Sequence edits to a minibinder against an archaeal PemK/MazF family toxin

The target is a type II toxin-antitoxin system PemK/MazF family toxin from Archaea.

Target sequence: MERSIDYEKGDVVIFQFPFSEGEKSKKRPSLVVAKLKGNSVILCQITGQPRPDLNILELKRKEFQSGGISRDSYIRPSVLFTINKSRINYKAGKLKQEKIKEVEKELVKIFTK

Starting binder sequence: HPKEYSVEPLRGGLAVARIGSGLEIVEVFSRVRSRRPRRRSREMVAAVEEVIRAVLPPADRRRALRRLRRLVRAAQ

Every gain, loss and unchanged result described here, like every structure, is computed rather than measured.

Design 1 introduces H1Q, L10Y and I25E into the starting binder, and predicted affinity rises. None of these loop and first-strand positions holds a steady target contact before or after. Elsewhere, binder E4 gains a hydrogen bond to the backbone of target N84 and packing against target R87, binder V51 meets target I42, and binder I19 leaves target F81. The benefit may therefore be indirect. This design becomes the reference, the best so far, on which further edits are made.

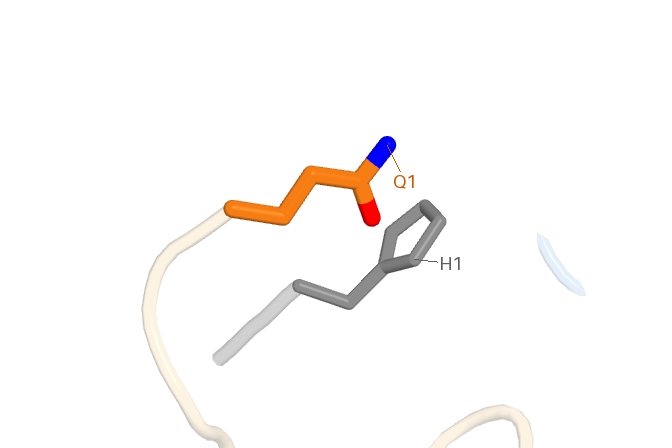
H1Q, with the old side chain gray and the new one orange; target residues, blue in close-ups, are too distant to appear. Throughout, dashed lines are the polar contacts of just the one model drawn; the description keeps to bonds found in a majority of the models.

Design 2 adds E4D, Y5F and V7L, which together are predicted to improve binding. Binder E4 had formed a salt bridge with target R87, while Y5 and V7 in the binder's first strand had made backbone hydrogen bonds with target T82 and L80. All three positions disengage as the binder shifts. Binder E24 now reaches target L54, binder V26 meets target I110 and F111, and the binder's third strand runs along the target's strand. The gain plausibly comes from this rearrangement. Design 2 becomes the reference.

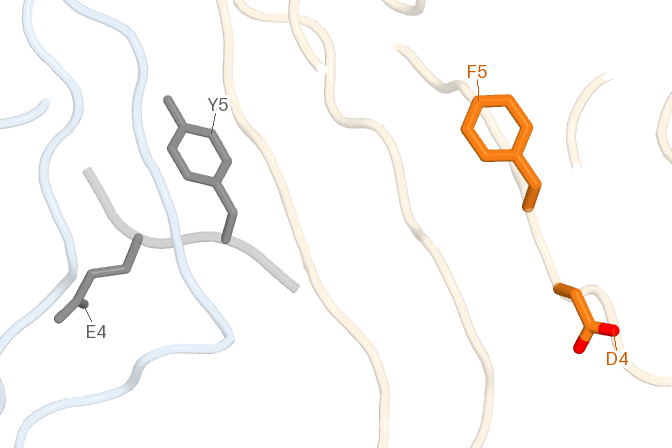
E4D and Y5F in superposed binders, with no target residue in range.

Design 3 carries S30E and R63M, and predicted affinity falls sharply. Binder M63 rests against target T112 more fully than the arginine did, but E30 lacks the serine's hydrogen bond to target T82. The binder moves, and its E27 loses backbone pairing with target S78 and L80. Better packing on the second helix apparently cannot offset a disturbed strand, and neither edit is kept.

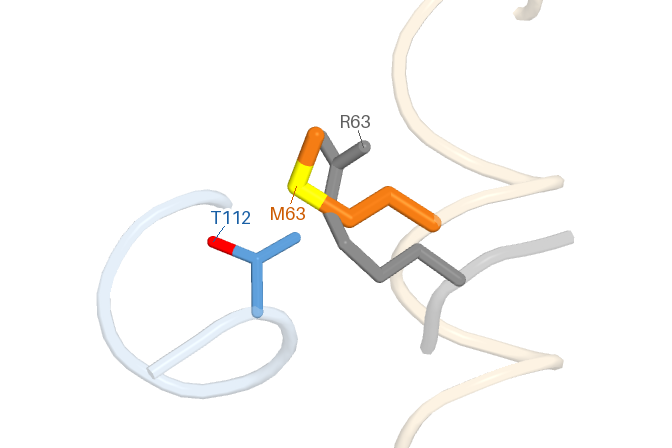
R63M beside target T112.

In design 4, Y10E and F29V are predicted to impair binding severely. Binder Y10 had touched target F19, and binder F29 had lain against target V79 and F81 while pairing through its backbone with L80 and T82. Neither replacement holds a contact, and the binder docks differently. Valine may be too small for this hydrophobic patch, though its effect cannot be separated from that of Y10E.

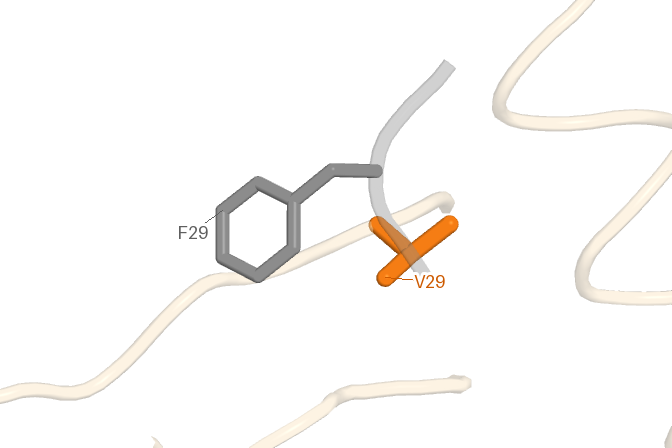
F29V in superposed binders, with no target residue nearby.

With R31K, V55R and A64L in design 5, predicted affinity falls far below the reference. No reliable placement emerges, so only the old contacts offer clues. Binder R31 had sat near the like charge of target R87, a charge that lysine retains. In the helices, binder V55 had contacted target I42 and L107, and binder A64 target F111. A charge or extra bulk on this nonpolar face is a plausible cause.

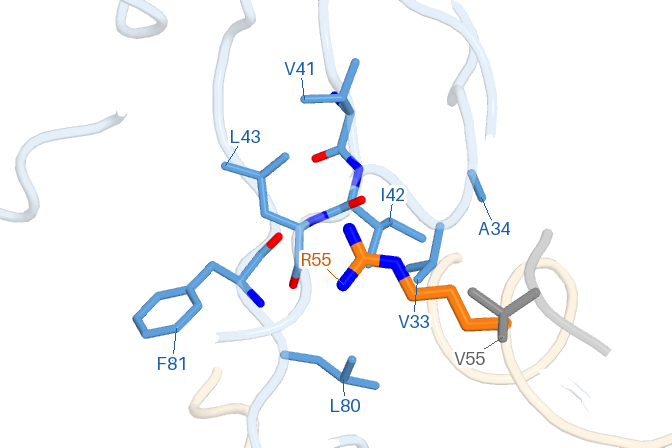
V55R overlaid among target residues including V33, A34, I42 and L80.

Design 6 combines E27V and V28R in the third strand, with a large fall in predicted affinity. Binder position 27 loses its backbone bonds to target S78 and L80, and position 28 loses its light contact with target L80, T82 and F111. Neighboring contacts also disappear as the binder moves. A long, charged arginine may fit poorly in the mostly nonpolar space that valine occupied.

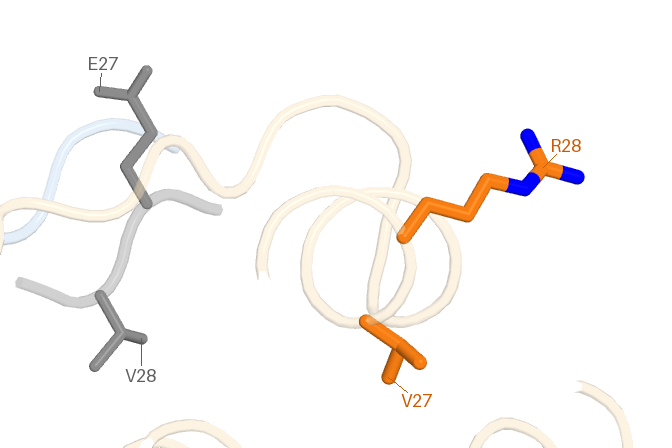
E27V and V28R in superposed binders, without nearby target residues.

The edits of design 7, L23Y, V48L and A64L, are predicted to impair binding greatly. In the reference, binder loop residue L23 lies against target P52 and L54, while binder V48 grazes target F111 and binder A64 rests on it. The variant cannot be placed with confidence. Every edit enlarges a side chain, which suggests crowding, but none is tested alone.

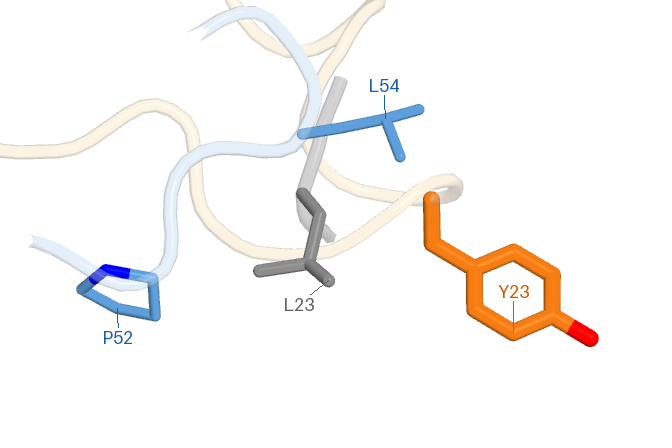
L23Y overlaid beside target P52 and L54.

Design 8 makes G12N, E27V and R67K, and predicted affinity is essentially unchanged. Binder N12 gains contact with target P18. Binder K67 still lies against target T112 and K113 and bonds to the K113 backbone, but lacks the arginine's bonds to I110 and F111. Binder V27 preserves the pairing with target S78 and L80, which uses only backbone atoms; this points to V28R as the likelier problem in design 6. Gains and losses may cancel, and design 2 remains the reference.

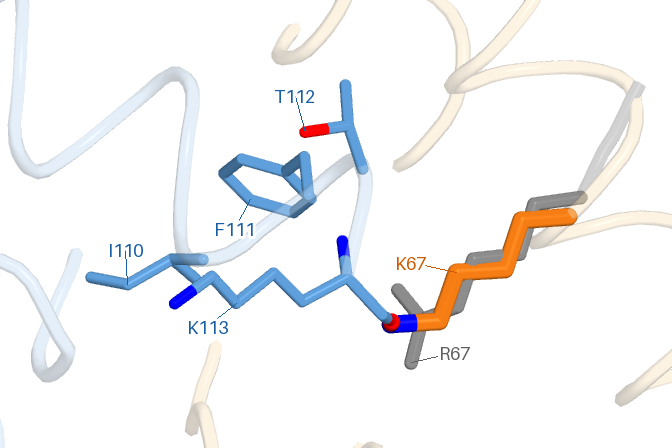
R67K with target I110, F111, T112 and K113.

Design 9 brings in L14Y, V28R and S30R. Predicted affinity falls steeply. Neither arginine holds a target contact, and the hydrogen bond from binder S30 to target T82 is gone. Binder Y14 takes up target F111 as binder V26 leaves it, while binder D4 and F5 engage target R87 and T82. This resembles the arrangement before design 2, suggesting that the edited third strand no longer suits the site.

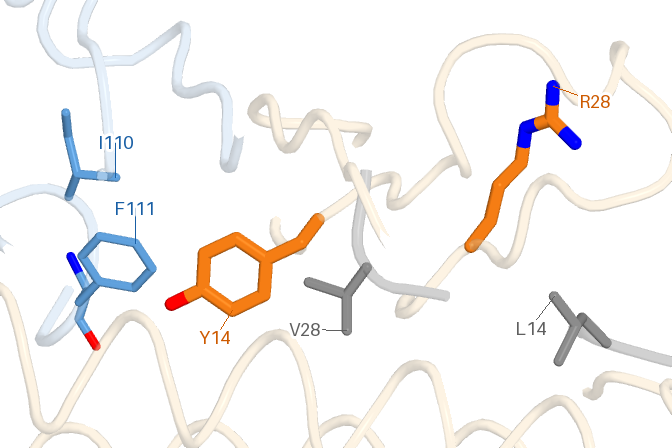
L14Y and V28R in superposed binders, with target I110 and F111.

L14F and I52W, in design 10, are predicted to impair binding substantially. Binder F14, in the second strand, gains a contact with target F111, and binder W52 touches that residue as the isoleucine did. However, the binder shifts much as in design 9, pulling its E24 off target L54 and its V26 off target I110 and F111. Added aromatic bulk around F111 seems to displace a better fit.

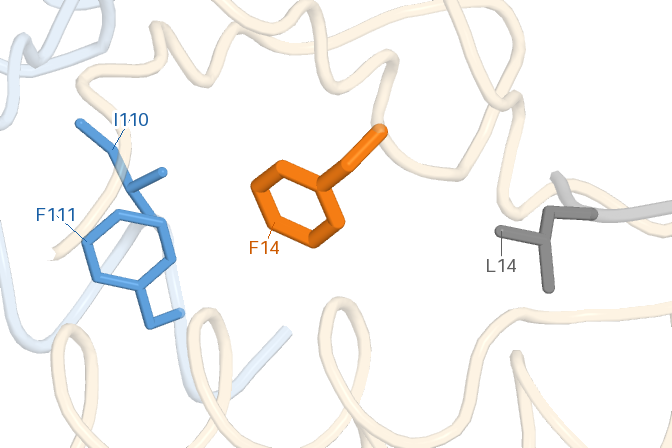
L14F in superposed binders, near target I110 and F111.

For design 11, with Y10E, R31L and E50R, predicted affinity falls by a wide margin. Binder L31 removes the positive charge near target R87, which might be expected to help. But binder E10 loses target F19, binder R50 only brushes target L36 where glutamate had packed, and binder V26 slips off target F111 as the pose changes. Any relief of repulsion appears to be outweighed.

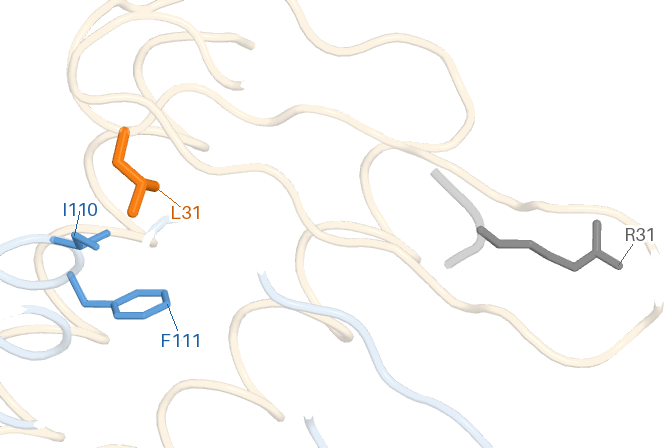
R31L in superposed binders, with target I110 and F111.

Design 12 pairs L14M with V51R and is predicted to bind far more weakly. Binder L14 has no stable contact in the reference, whereas V51 in the first helix sits against target I42. The variant has no dependable pose, so its contacts are unknown. The cost of burying a charge among hydrophobic residues makes V51R the more likely cause.

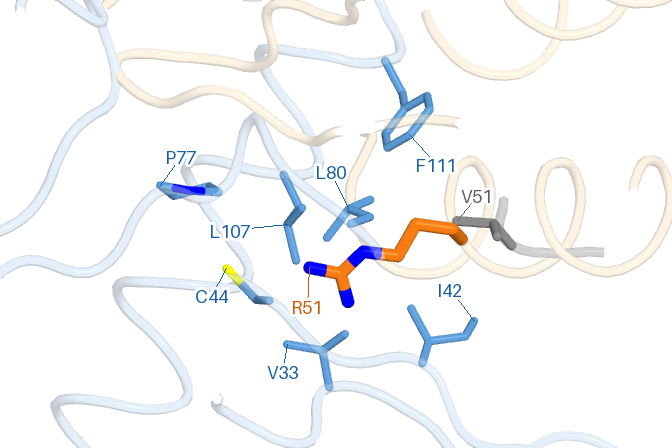
V51R overlaid among target residues including V33, I42, L107 and F111.

Design 13 contains V26F, V55I and R67E, and predicted affinity falls heavily. Binder I55 keeps target I42 and L107 and adds V33. Binder F26, however, loses the valine's contacts with target S78, I110 and F111, and the adjacent strand pairing breaks as the binder moves. Binder E67 loses the hydrogen bonds to the target's C-terminal backbone, consistent with a carboxylate being unable to donate them. Either bulk at 26 or charge reversal at 67 could be responsible.

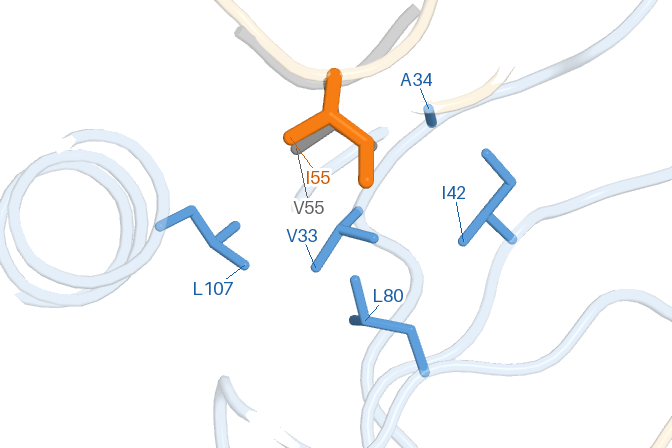
V55I with target V33, A34, I42, L80 and L107.

In design 14, G12Q, E27R and F29A are predicted to impair binding, though less drastically. Binder position 12 stays free of the target. In a shifted pose, binder positions 27 and 29 lose their backbone bonds to target S78, L80 and T82, and the packing on target V79 and F81 vanishes. As in design 4, the phenylalanine ring may be what seats the strand.

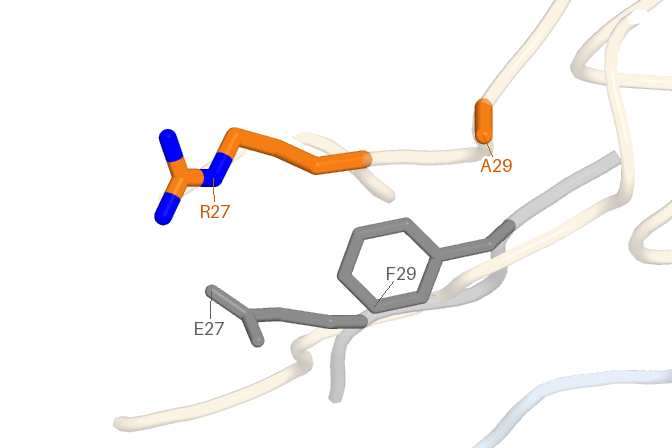
F29A and E27R in superposed binders, with no target residue in range.

Design 15 applies E24D, V28D and F29L, and the fall in predicted affinity is large. Binder position 24 releases target L54, and positions 28 and 29 leave the target's strand. The binder resettles with its Y10, rather than V26, against target I110 and F111. Aspartate at 28 may be as unwelcome as arginine, and leucine may substitute poorly for the ring at 29.

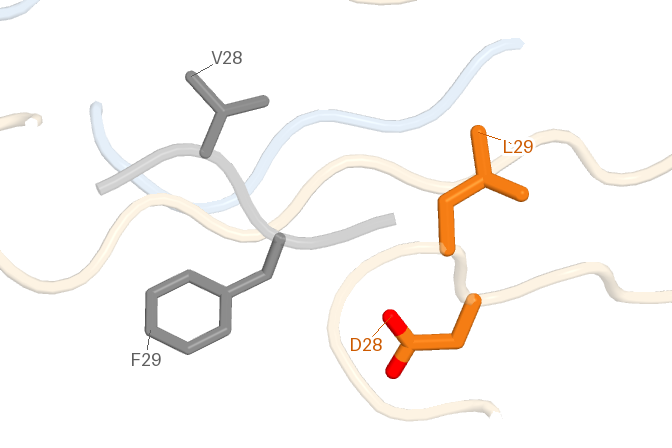
F29L and V28D in superposed binders, with no target residue nearby.

Y10W and E50F make up design 16, which is predicted to bind much less tightly. Binder F50 contacts target L36 just as the glutamate did, while binder W10 loses target F19. The binder shifts, giving up contacts with target L54 and I110 and a backbone bond to S78. The local contacts do not explain why it moves.

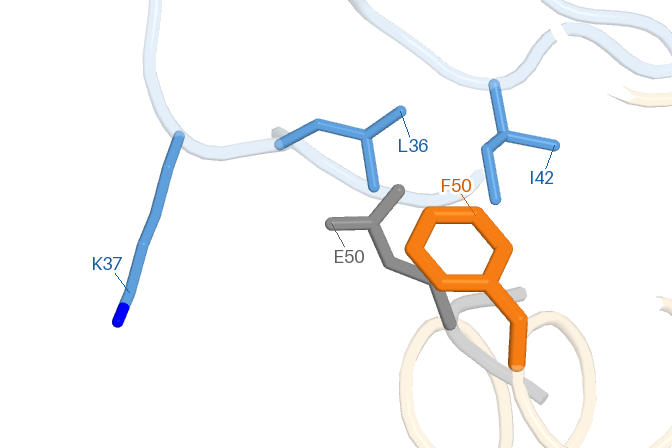
E50F with target L36, K37 and I42.

Design 17 places V51K and A54S in the first helix, and predicted affinity falls markedly. Binder K51 loses target I42, and S54 loses the alanine's glancing contact with target A34, K35, L36 and I42. The displaced binder also gives up a backbone bond to target T82. Together with design 12, this suggests that the helix face needs to stay nonpolar.

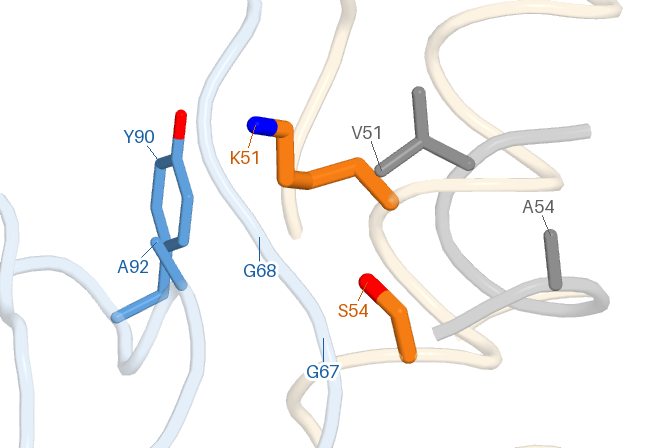
V51K and A54S in superposed binders, with target G67, G68, Y90 and A92.

Design 18 makes L7V and Y10L, restoring two starting residues, and predicted affinity rises. Binder position 7 has no lasting contact either way, binder L10 only skims target F19 where tyrosine had packed, and binder F29 loses target V79. These contacts do not account for the gain, but a ring at position 10 is evidently dispensable. Both edits are kept.

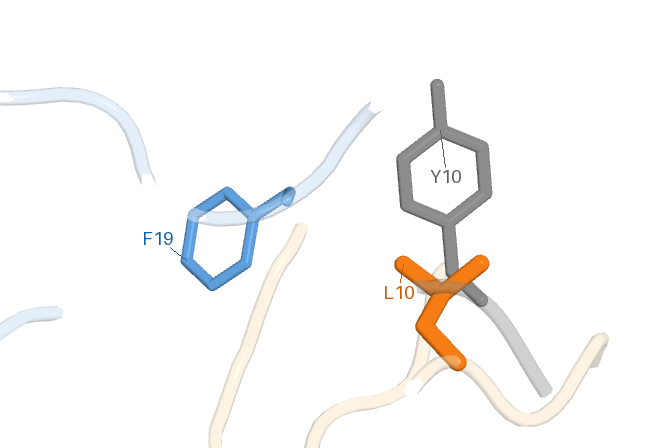
Y10L beside target F19.

Design 18 is the best overall, with predicted affinity far above the start. It retains H1Q, E4D, Y5F and I25E, none of which steadily touches the target, so they may act by influencing which binder strand docks.

Final binder sequence: QPKDFSVEPLRGGLAVARIGSGLEEVEVFSRVRSRRPRRRSREMVAAVEEVIRAVLPPADRRRALRRLRRLVRAAQ

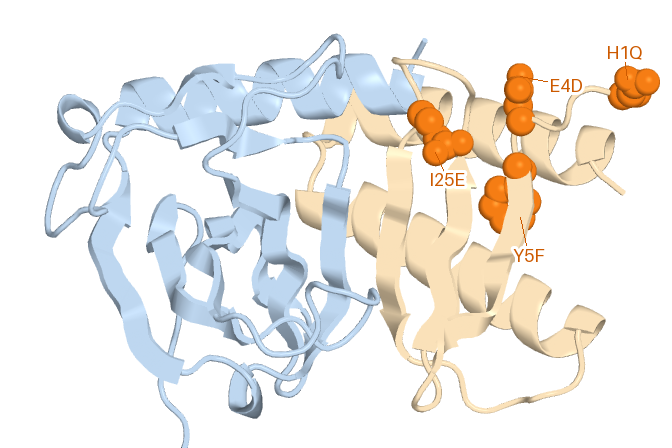
The final complex, with the target pale blue, the binder pale orange and side chains that differ from the start as orange spheres.

The predictions favor a binder that combines strand pairing with a closely fitted hydrophobic face. Binder positions 27 and 29 pair through the backbone with target S78, L80 and T82. Position 27 accepts glutamate or valine, whereas 29 appears to prefer phenylalanine, against target F19 and F81. Compact nonpolar residues suit binder positions 26 and 28. In the preceding loop, binder L23 covers target P52 and L54, and binder E24 forms a salt bridge with target K113.

On the helical side, the predictions favor modest aliphatic side chains, binder V51, I52, V55, L56 and A64, over the target patch of V33, I42, L107, V108 and F111. A positively charged hydrogen-bond donor at binder position 67, arginine or lysine, suits the target's C terminus. They disfavor charge at binder positions 28, 51 and 55, larger side chains around target F111, and loss of the ring at binder position 29. Because every design combines edits, these preferences for individual positions remain inferences.